The target is the protein component of ribonuclease P from Erysipelotrichales, part of the enzyme that trims precursor tRNAs. The site is a stretch of beta sheet flanked by helices and loops, where hydrophobic side chains lie among many lysines and arginines.

Target sequence: MQKSYRIKKSQEIEQVMKRGRSKANPYFIVYKYANKETDNFRIAISVGKKVGKAFERNKIKRYIRNVTTEHKHEMNPDYDYFVIARKGVKDLDYATFKEKLEQLYKKMDIIPK

The starting minibinder has two helices joined by an acidic loop: SDSDEEELRILESRFMELMRRANPKGAFDFDADGDGDEDDEAADELDALLDRLVALIERMQAN

Predicted structure:
């Protein structure tokens, strides 16, 4: 995923949380927020220290980016997203990981049902 | 409910406060956050907060 699709400032992530909408399952929290000031959608990813070791957290971030990139042509460019991974996610294989993240993306109309 | 929405705002504000403690400069790259911040107490608090946040969001989703 290109760096232009990333939210880098904590202030912008705070706006996504405070002004956006959220849904959660046992593995993820996803926020979305309408932001019409960009030419494409943007995403921030949080994988907390308690989720796993550094290499595990980097793998989880890579998995989230891969799932999101698969759907990039279906995603509305006027939105910012914030994805928070929870502890149980490190034990999932990629197929199950993808299914659980897509579940929220579908429930939030980020991707087609 | 109104009380659930108020609790949600409180938990979200606390989440951002804990995240800012990890990166006080405010230009934090969450995708690049490896082992750079080793504040175990903040990490424990953040993990407990996420459990409460998820439970609340899921409760609100059911309504």
């Amino acid at each position: 995923m290109q760096k232009s699709y990333r939210i880098k400032k904590s202030q912008e992530i705070e706006q996504v949380m405070k002004r956006g909408r959220s849904k959660a399952n046992p593995y993820f929290i996803v926020y979305k927020y309408a932001n019409k000031e960009t030419d494409n959608f943007r995403i921030a990813i949080s994988v907390g220290k308690k989720v796993g070791k550094a290499f595990e957290r980097n793998k989880i971030k890579r998995y989230i980016r891969n799932v999101t990139t698969e759907h990039k042509h279906e995603m509305n460019p006027d939105y910012d997203y914030f994805v928070i991974a929870r502890k149980g996610v490190k034990d999932l294989d990629y197929a199950t990981f993808k299914e659980k993240l897509e579940q929220l993306y579908k429930k939030m109309d980020i991707i087609p049902k | 409910s109104d009380s659930d929405e108020e609790e949600l705002r409180i938990l979200e504000s606390r989440f951002m406060e804990l995240m800012r403690r990890a990166n006080p400069k405010g230009a934090f790259d969450f995708d690049a956050d490896g082992d750079g911040d080793e504040d175990d107490e903040a990490a424990d608090e953040l993990d407990a907060l996420l459990d409460r946040l998820v439970a609340l969001i899921e409760r609100m989703q059911a309504n």

Every structure and every effect on binding described here comes from computation, and none has been measured. Each round adds mutations to the running best, initially the starting binder.

Round 1 makes Phe30Met and Asp51Asn, and predicted binding is unchanged. In the binder's loop, methionine keeps phenylalanine's contact with target Ile45 and trades Ile13 for Arg6. On the second helix, neutral Asn51 gives up a salt bridge to target Arg86 with no evident net cost. The starting design stays.

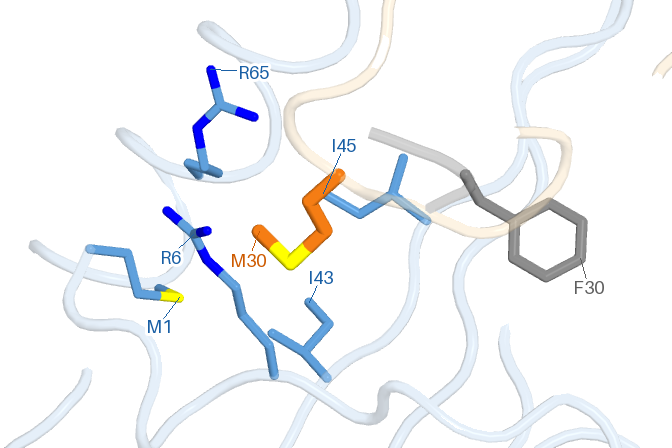
Phe30Met near target Arg6 and Ile45, with the old binder laid onto the new pose, the old side chain gray, the new one orange and target residues blue. Throughout, dashed lines are the polar contacts of just the one model drawn; the text counts only contacts that most of the models share.

For round 2, Phe15Leu, Asp31Glu, Ala43Val and Leu53Phe, the model predicts severely impaired binding. It cannot place this binder reliably, so there are no new contacts to read. Phe15, on the first helix, had rested against target Met17, Phe82 and Ile84. Shrinking it may hurt, but any of these mutations could be responsible.

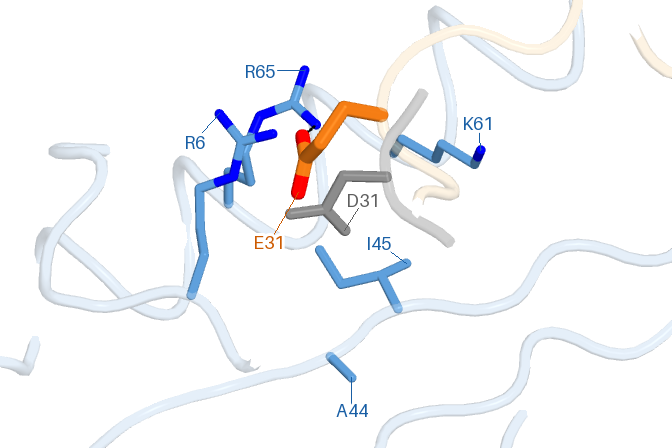
Asp31Glu with target Arg6, Lys61 and Arg65.

Round 3's Asp44Trp and Gln61Glu variant is expected to bind about as well as the start. On the second helix, Trp44 lies against target Lys50 in place of a salt bridge. Glu61 swaps a hydrogen bond to the backbone of target Ala24 for salt bridges with Lys23 and Lys107. The gains and losses may cancel, and neither mutation is kept.

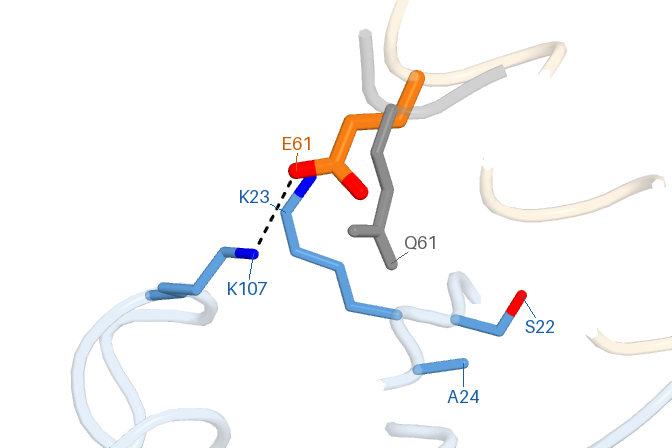
Gln61Glu with target Lys23, Ala24 and Lys107.

Round 4 brings Phe30Pro and Leu50Ala, and predicted binding improves. Pro30 still meets target Ile45, now touches Arg6, and hydrogen-bonds through its backbone to Arg65. Position 50, on the second helix, leaves target Ile84 for Arg86, while binder Asp47 gains a salt bridge and a backbone hydrogen bond to that arginine. The smaller alanine may let the helix settle closer, though the mutations are not tested separately. This becomes the running best.

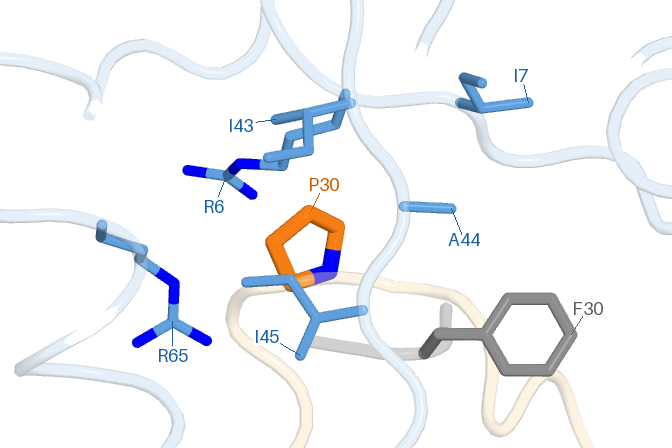
Phe30Pro near target Arg6, Ile45 and Arg65, with the old binder laid onto the new pose.

In round 5, the model output for Asp35Gln and Asp44Lys is weaker binding. The loop loses its salt bridge to target Arg57, Lys44 lets go of target Lys50, and binder Asp47 loses its bridges to Arg86 and Lys87. Removing negative charge beside such a basic surface plausibly costs attraction, and the variant is dropped.

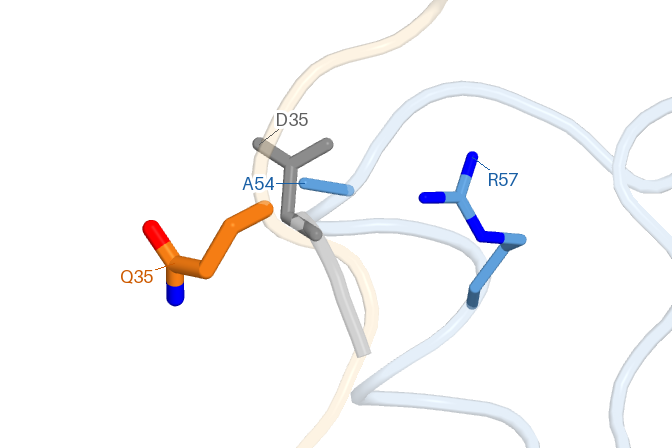
Asp35Gln with target Ala54 and Arg57.

Round 6's variant, with Glu12Met, Asp31Asn, Asp44Glu and Glu58Arg, is predicted to bind far worse. Met12, on the first helix, keeps its packing but cannot reproduce glutamate's hydrogen bond to target Tyr31. Asn31 loses salt bridges to target Arg6 and Arg65, Glu44 only grazes Lys50, and Arg58 sits loosely by Ala24 and Asn25. The combined loss of polar pairings probably explains the fall.

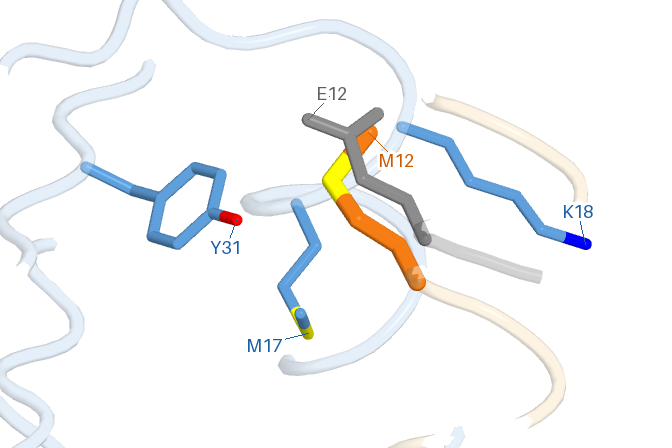
Glu12Met with target Met17 and Tyr31.

With Met19Tyr, Pro30Ser, Glu38Ser and Glu58Met in round 7, the computed binding call improves. On the first helix, Tyr19 keeps methionine's contacts with target Ser46 and Phe82 and adds Ile13. On the second, Met58 extends the contact with target Ala24 and Asn25 to Pro26. Neither serine holds the target steadily, so broader nonpolar packing is the likelier explanation. All four mutations enter the running best.

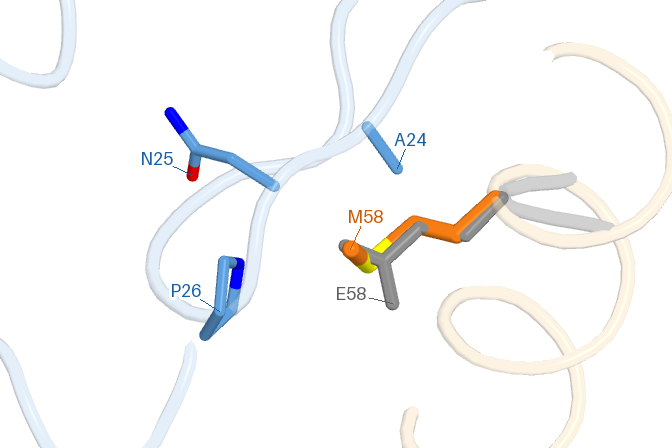
Glu58Met with target Ala24, Asn25 and Pro26.

For round 8, Tyr19Met, Lys25Arg, Phe28Pro and Gly34Leu, the model predicts unaltered binding. Met19 still reaches target Ile13 and Phe82, while loop residues Arg25 and Leu34 make little or no contact. Pro28 abandons phenylalanine's packing against target Arg6, Ile43, Ala44 and Ile45, and the contacts do not explain why that is tolerated. The running best stands.

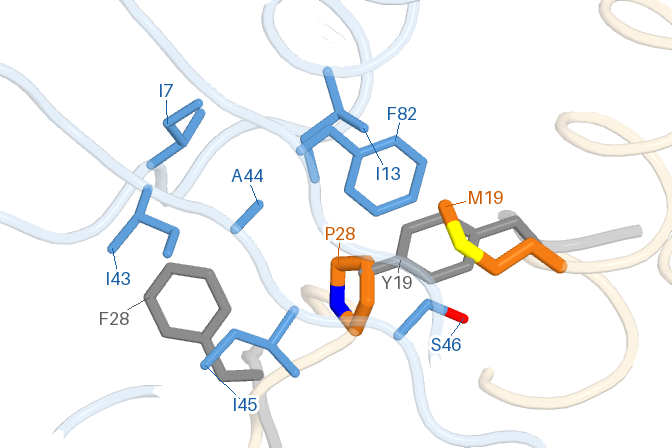
Phe28Pro and Tyr19Met with target Ile13, Ile43, Ile45 and Phe82.

Round 9's Gly26Phe, Asp31Phe, Asp47Ser and Asp51Thr variant is expected to bind worse. The new loop phenylalanines find packing around target Lys8. However, Ser47 and Thr51 remove the salt bridges to target Arg86 and Lys87, and Thr51 retains just a hydrogen bond to the arginine. Extra loop contact seems a poor exchange for those charge pairs.

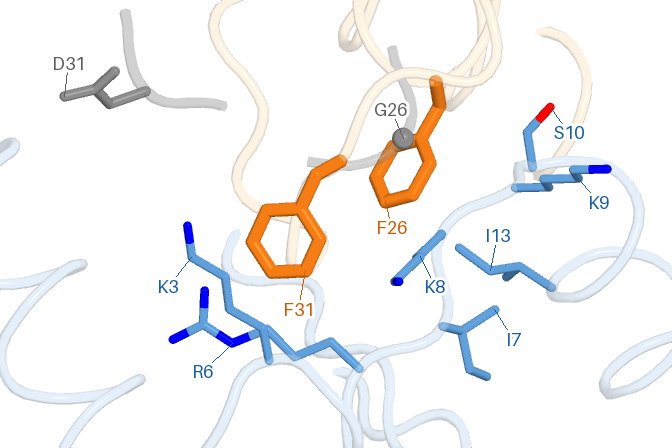
Gly26Phe and Asp31Phe with target Arg6, Lys8, Lys9 and Ile13.

Round 10 combines Arg20Tyr, Phe28Glu, Leu53Val and Ile57Val, and predicted binding weakens. Tyr20, on the first helix, turns a salt bridge with target Glu14 into a hydrogen bond, and Glu28 leaves the patch around Ile45. On the second helix, Val53 gains packing against target Ile29, but the shortened Val57 no longer reaches Ser22. No single loss can be blamed.

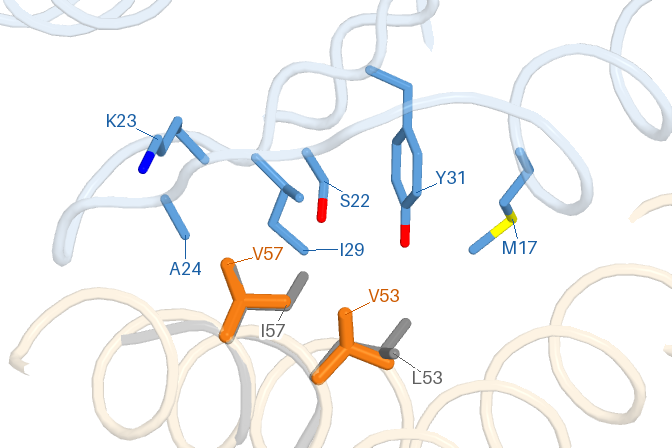
Ile57Val and Leu53Val with target Ser22, Lys23, Ala24 and Ile29.

In round 11, the model output for Asp31Glu, Ala32Leu, Ala43Gly and Val54Ile is impaired binding. Glu31 gains a salt bridge to target Arg6, Leu32 brushes Asn58, and Ile54 adds Pro26 to its contacts. But Gly43, a poor helix former, loses target Lys49, and binder Asp47 parts from its salt-bridge partners Arg86 and Lys87. A disturbed second helix may outweigh the gains.

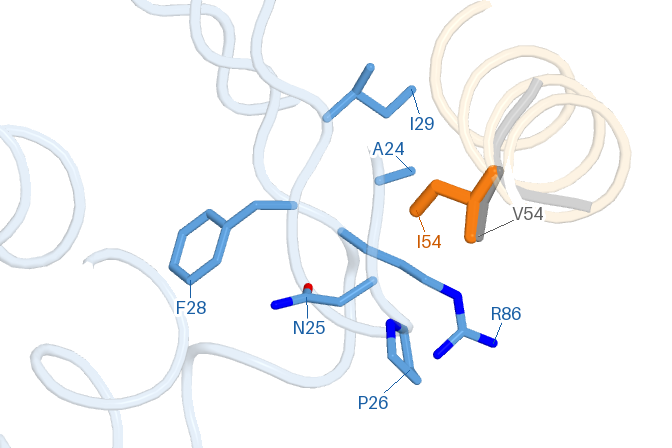
Val54Ile with target Pro26, Ile29 and Arg86.

Round 12's variant, with Met16His, Phe28Gln, Ala32Trp and Val54Tyr, is predicted to bind worse. His16 hydrogen-bonds to target Ser10 but loses Met17, Trp32 takes over much of the surface Phe28 covered, and Tyr54 leaves target Ile29 for Ala24 through Pro26. The binder shifts, perhaps to fit the larger rings, and its salt bridges to target Glu14 and Lys50 break.

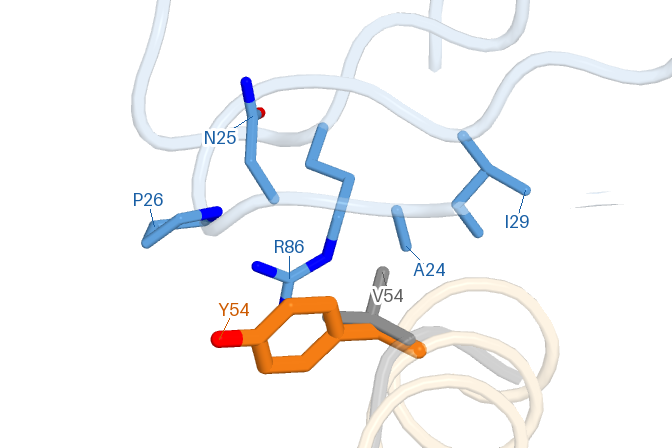
Val54Tyr with target Ala24, Pro26, Ile29 and Arg86.

With Ser30Glu, Asp44Lys, Leu53Met and Val54Arg in round 13, the computed binding call is unchanged. Arg54 keeps valine's packing on target Ile29 and Arg86, despite the nearby like charge, and Met53 remains marginal. Lys44 forfeits the bridge to target Lys50. The loop may compensate, as Glu30 hydrogen-bonds to the backbone of target Ile45 and binder Asp33 pairs with Arg57 and Lys61. Nothing is carried forward.

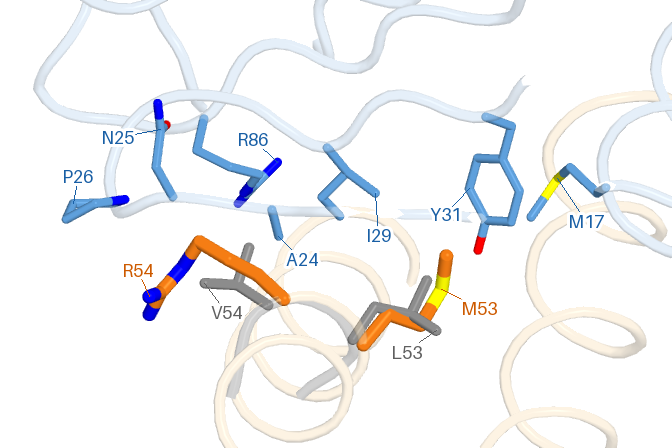
Val54Arg and Leu53Met with target Met17, Pro26, Ile29 and Arg86.

For round 14, Phe28Leu and Ser30Pro, the model predicts unaltered binding. Leu28 moves from the patch around target Ile45 to Lys8, while Pro30 touches Arg6 and hydrogen-bonds through its backbone to Arg65. The loop appears to have several comparable ways to lie, and the running best stays.

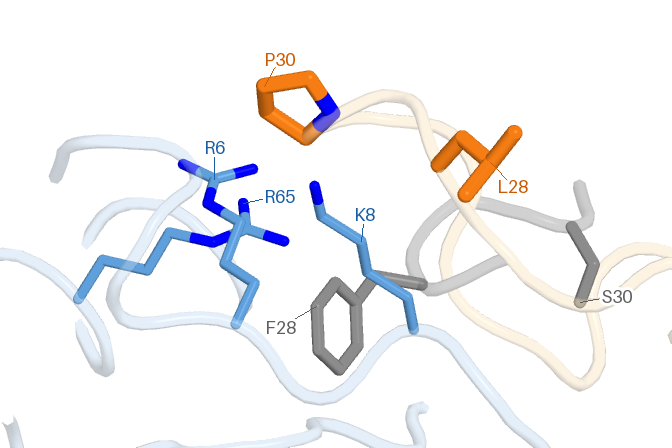
Phe28Leu and Ser30Pro near target Arg6, Lys8 and Arg65, with the old binder laid onto the new pose.

Round 15's Phe15Tyr and Asp40Asn variant is expected to bind about as well. Tyr15 preserves the ring's packing against target Met17, Phe82 and Ile84, and its hydroxyl offers a hydrogen bond to Ser46 without evident benefit. Position 40 has no lasting contact either way. Neither mutation is kept.

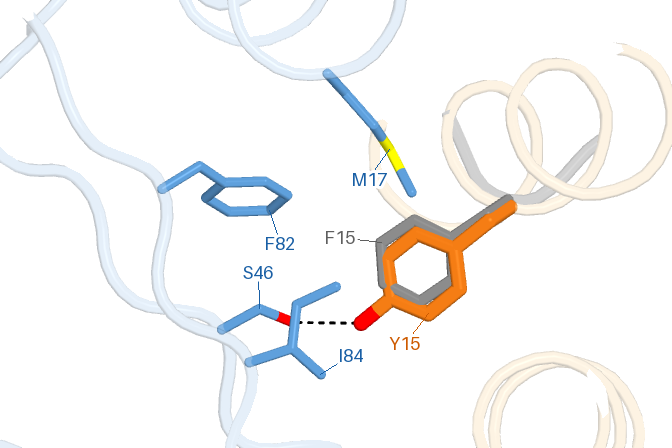
Phe15Tyr with target Met17, Ser46, Phe82 and Ile84.

Round 16 tries Tyr19His and Met58Tyr, and predicted binding weakens. His19 hydrogen-bonds to target Ser46 but loses Ile13 and Phe82, and Tyr58 retains only Asn25 of methionine's partners. Both positions shed nonpolar contact, which new salt bridges from binder Asp31 apparently cannot offset.

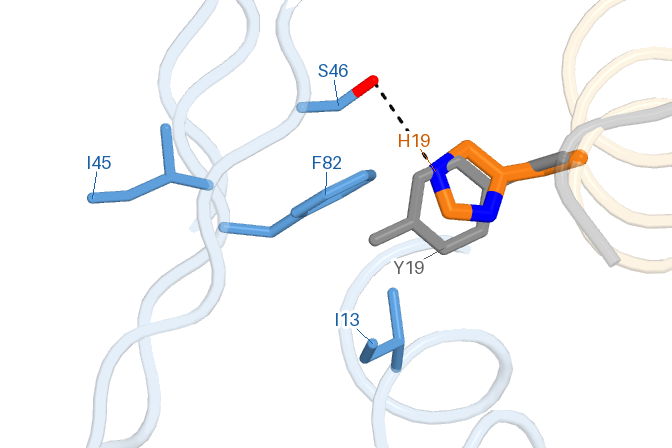
Tyr19His with target Ile13, Ser46 and Phe82.

In round 17, the model output for Tyr19Trp, Ala32Asp, Asp39Trp and Asp51Glu is impaired binding. Trp19 still packs against target Ile13 and Phe82, Asp32 gains bridges to Arg57 and Lys61, and Trp39 finds no steady partner. The cost may lie in the second helix, where Glu51 keeps target Arg86 but loses Lys87, and binder Asp47 releases Arg86.

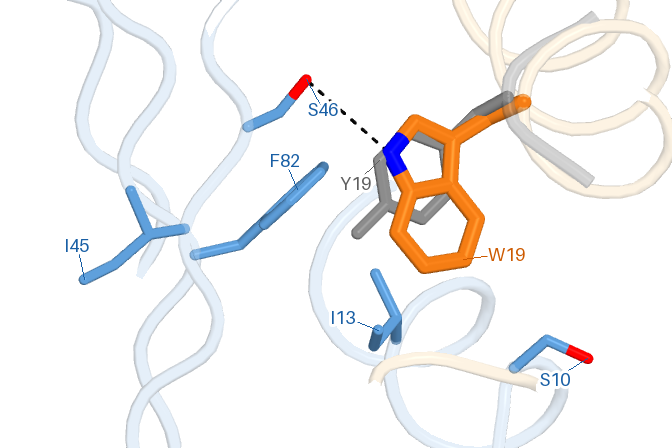
Tyr19Trp with target Ser10, Ile13, Ser46 and Phe82.

Round 18's variant, with Tyr19Arg, Ser30Pro, Asp47Glu and Met58Arg, is predicted to bind about as well. Glu47 loses the bridge to target Lys87 but preserves both bonds to Arg86, and Arg58 covers the same residues as methionine. Arg19 only skims the tyrosine's site. Pro30's packing near target Ile13 and new salt bridges from the loop may make up the difference.

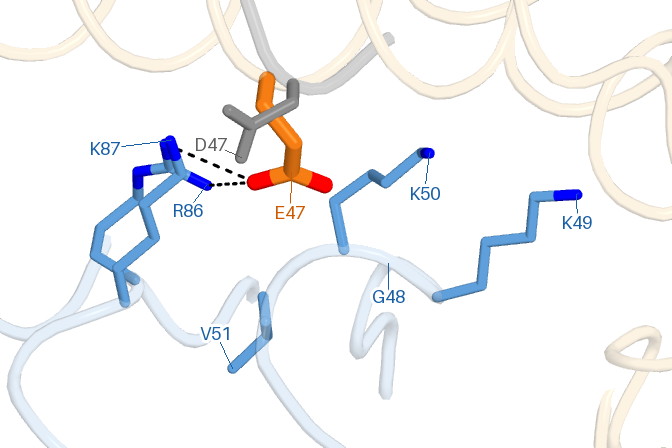
Asp47Glu with target Lys50, Arg86 and Lys87.

The best design overall is the one from round 7, which carries Met19Tyr, Phe30Ser, Glu38Ser, Leu50Ala and Glu58Met. It has a confidently modelled interface and is predicted to bind better than the start: SDSDEEELRILESRFMELYRRANPKGAFDSDADGDGDSDDEAADELDALADRLVALIMRMQAN

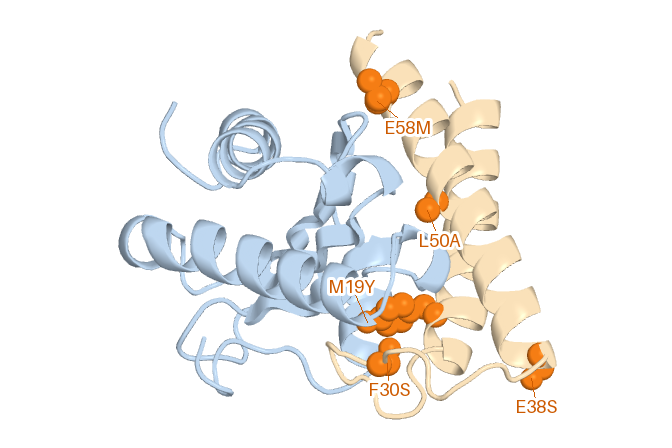
The final complex, with the target pale blue, the binder pale orange and side chains that differ from the start as orange spheres.

On the binder's first helix, the predictions favor an aromatic ring at 15, with Met16 and a tyrosine or methionine at 19, covering target Ile13, Met17, Phe82 and Ile84. Binder Glu12 and Arg20 flank this patch, pairing with target Tyr31 and Glu14.

On the second helix, they favor an acid at 47 that holds target Arg86, alongside a small Ala50 and Asp51. Binder Val54, Ile57 and Met58 cover target Ser22 through Pro26 and Ile29, though arginine is tolerated at 54 and 58. The loop's packing looks more adaptable, and extra contacts there do not reliably help.

Because every round combines mutations, these preferences remain inferences. The predictions mainly warn against stripping several acids from the binder, dislodging Asp47 from target Arg86, or trading nonpolar packing for a lone hydrogen bond.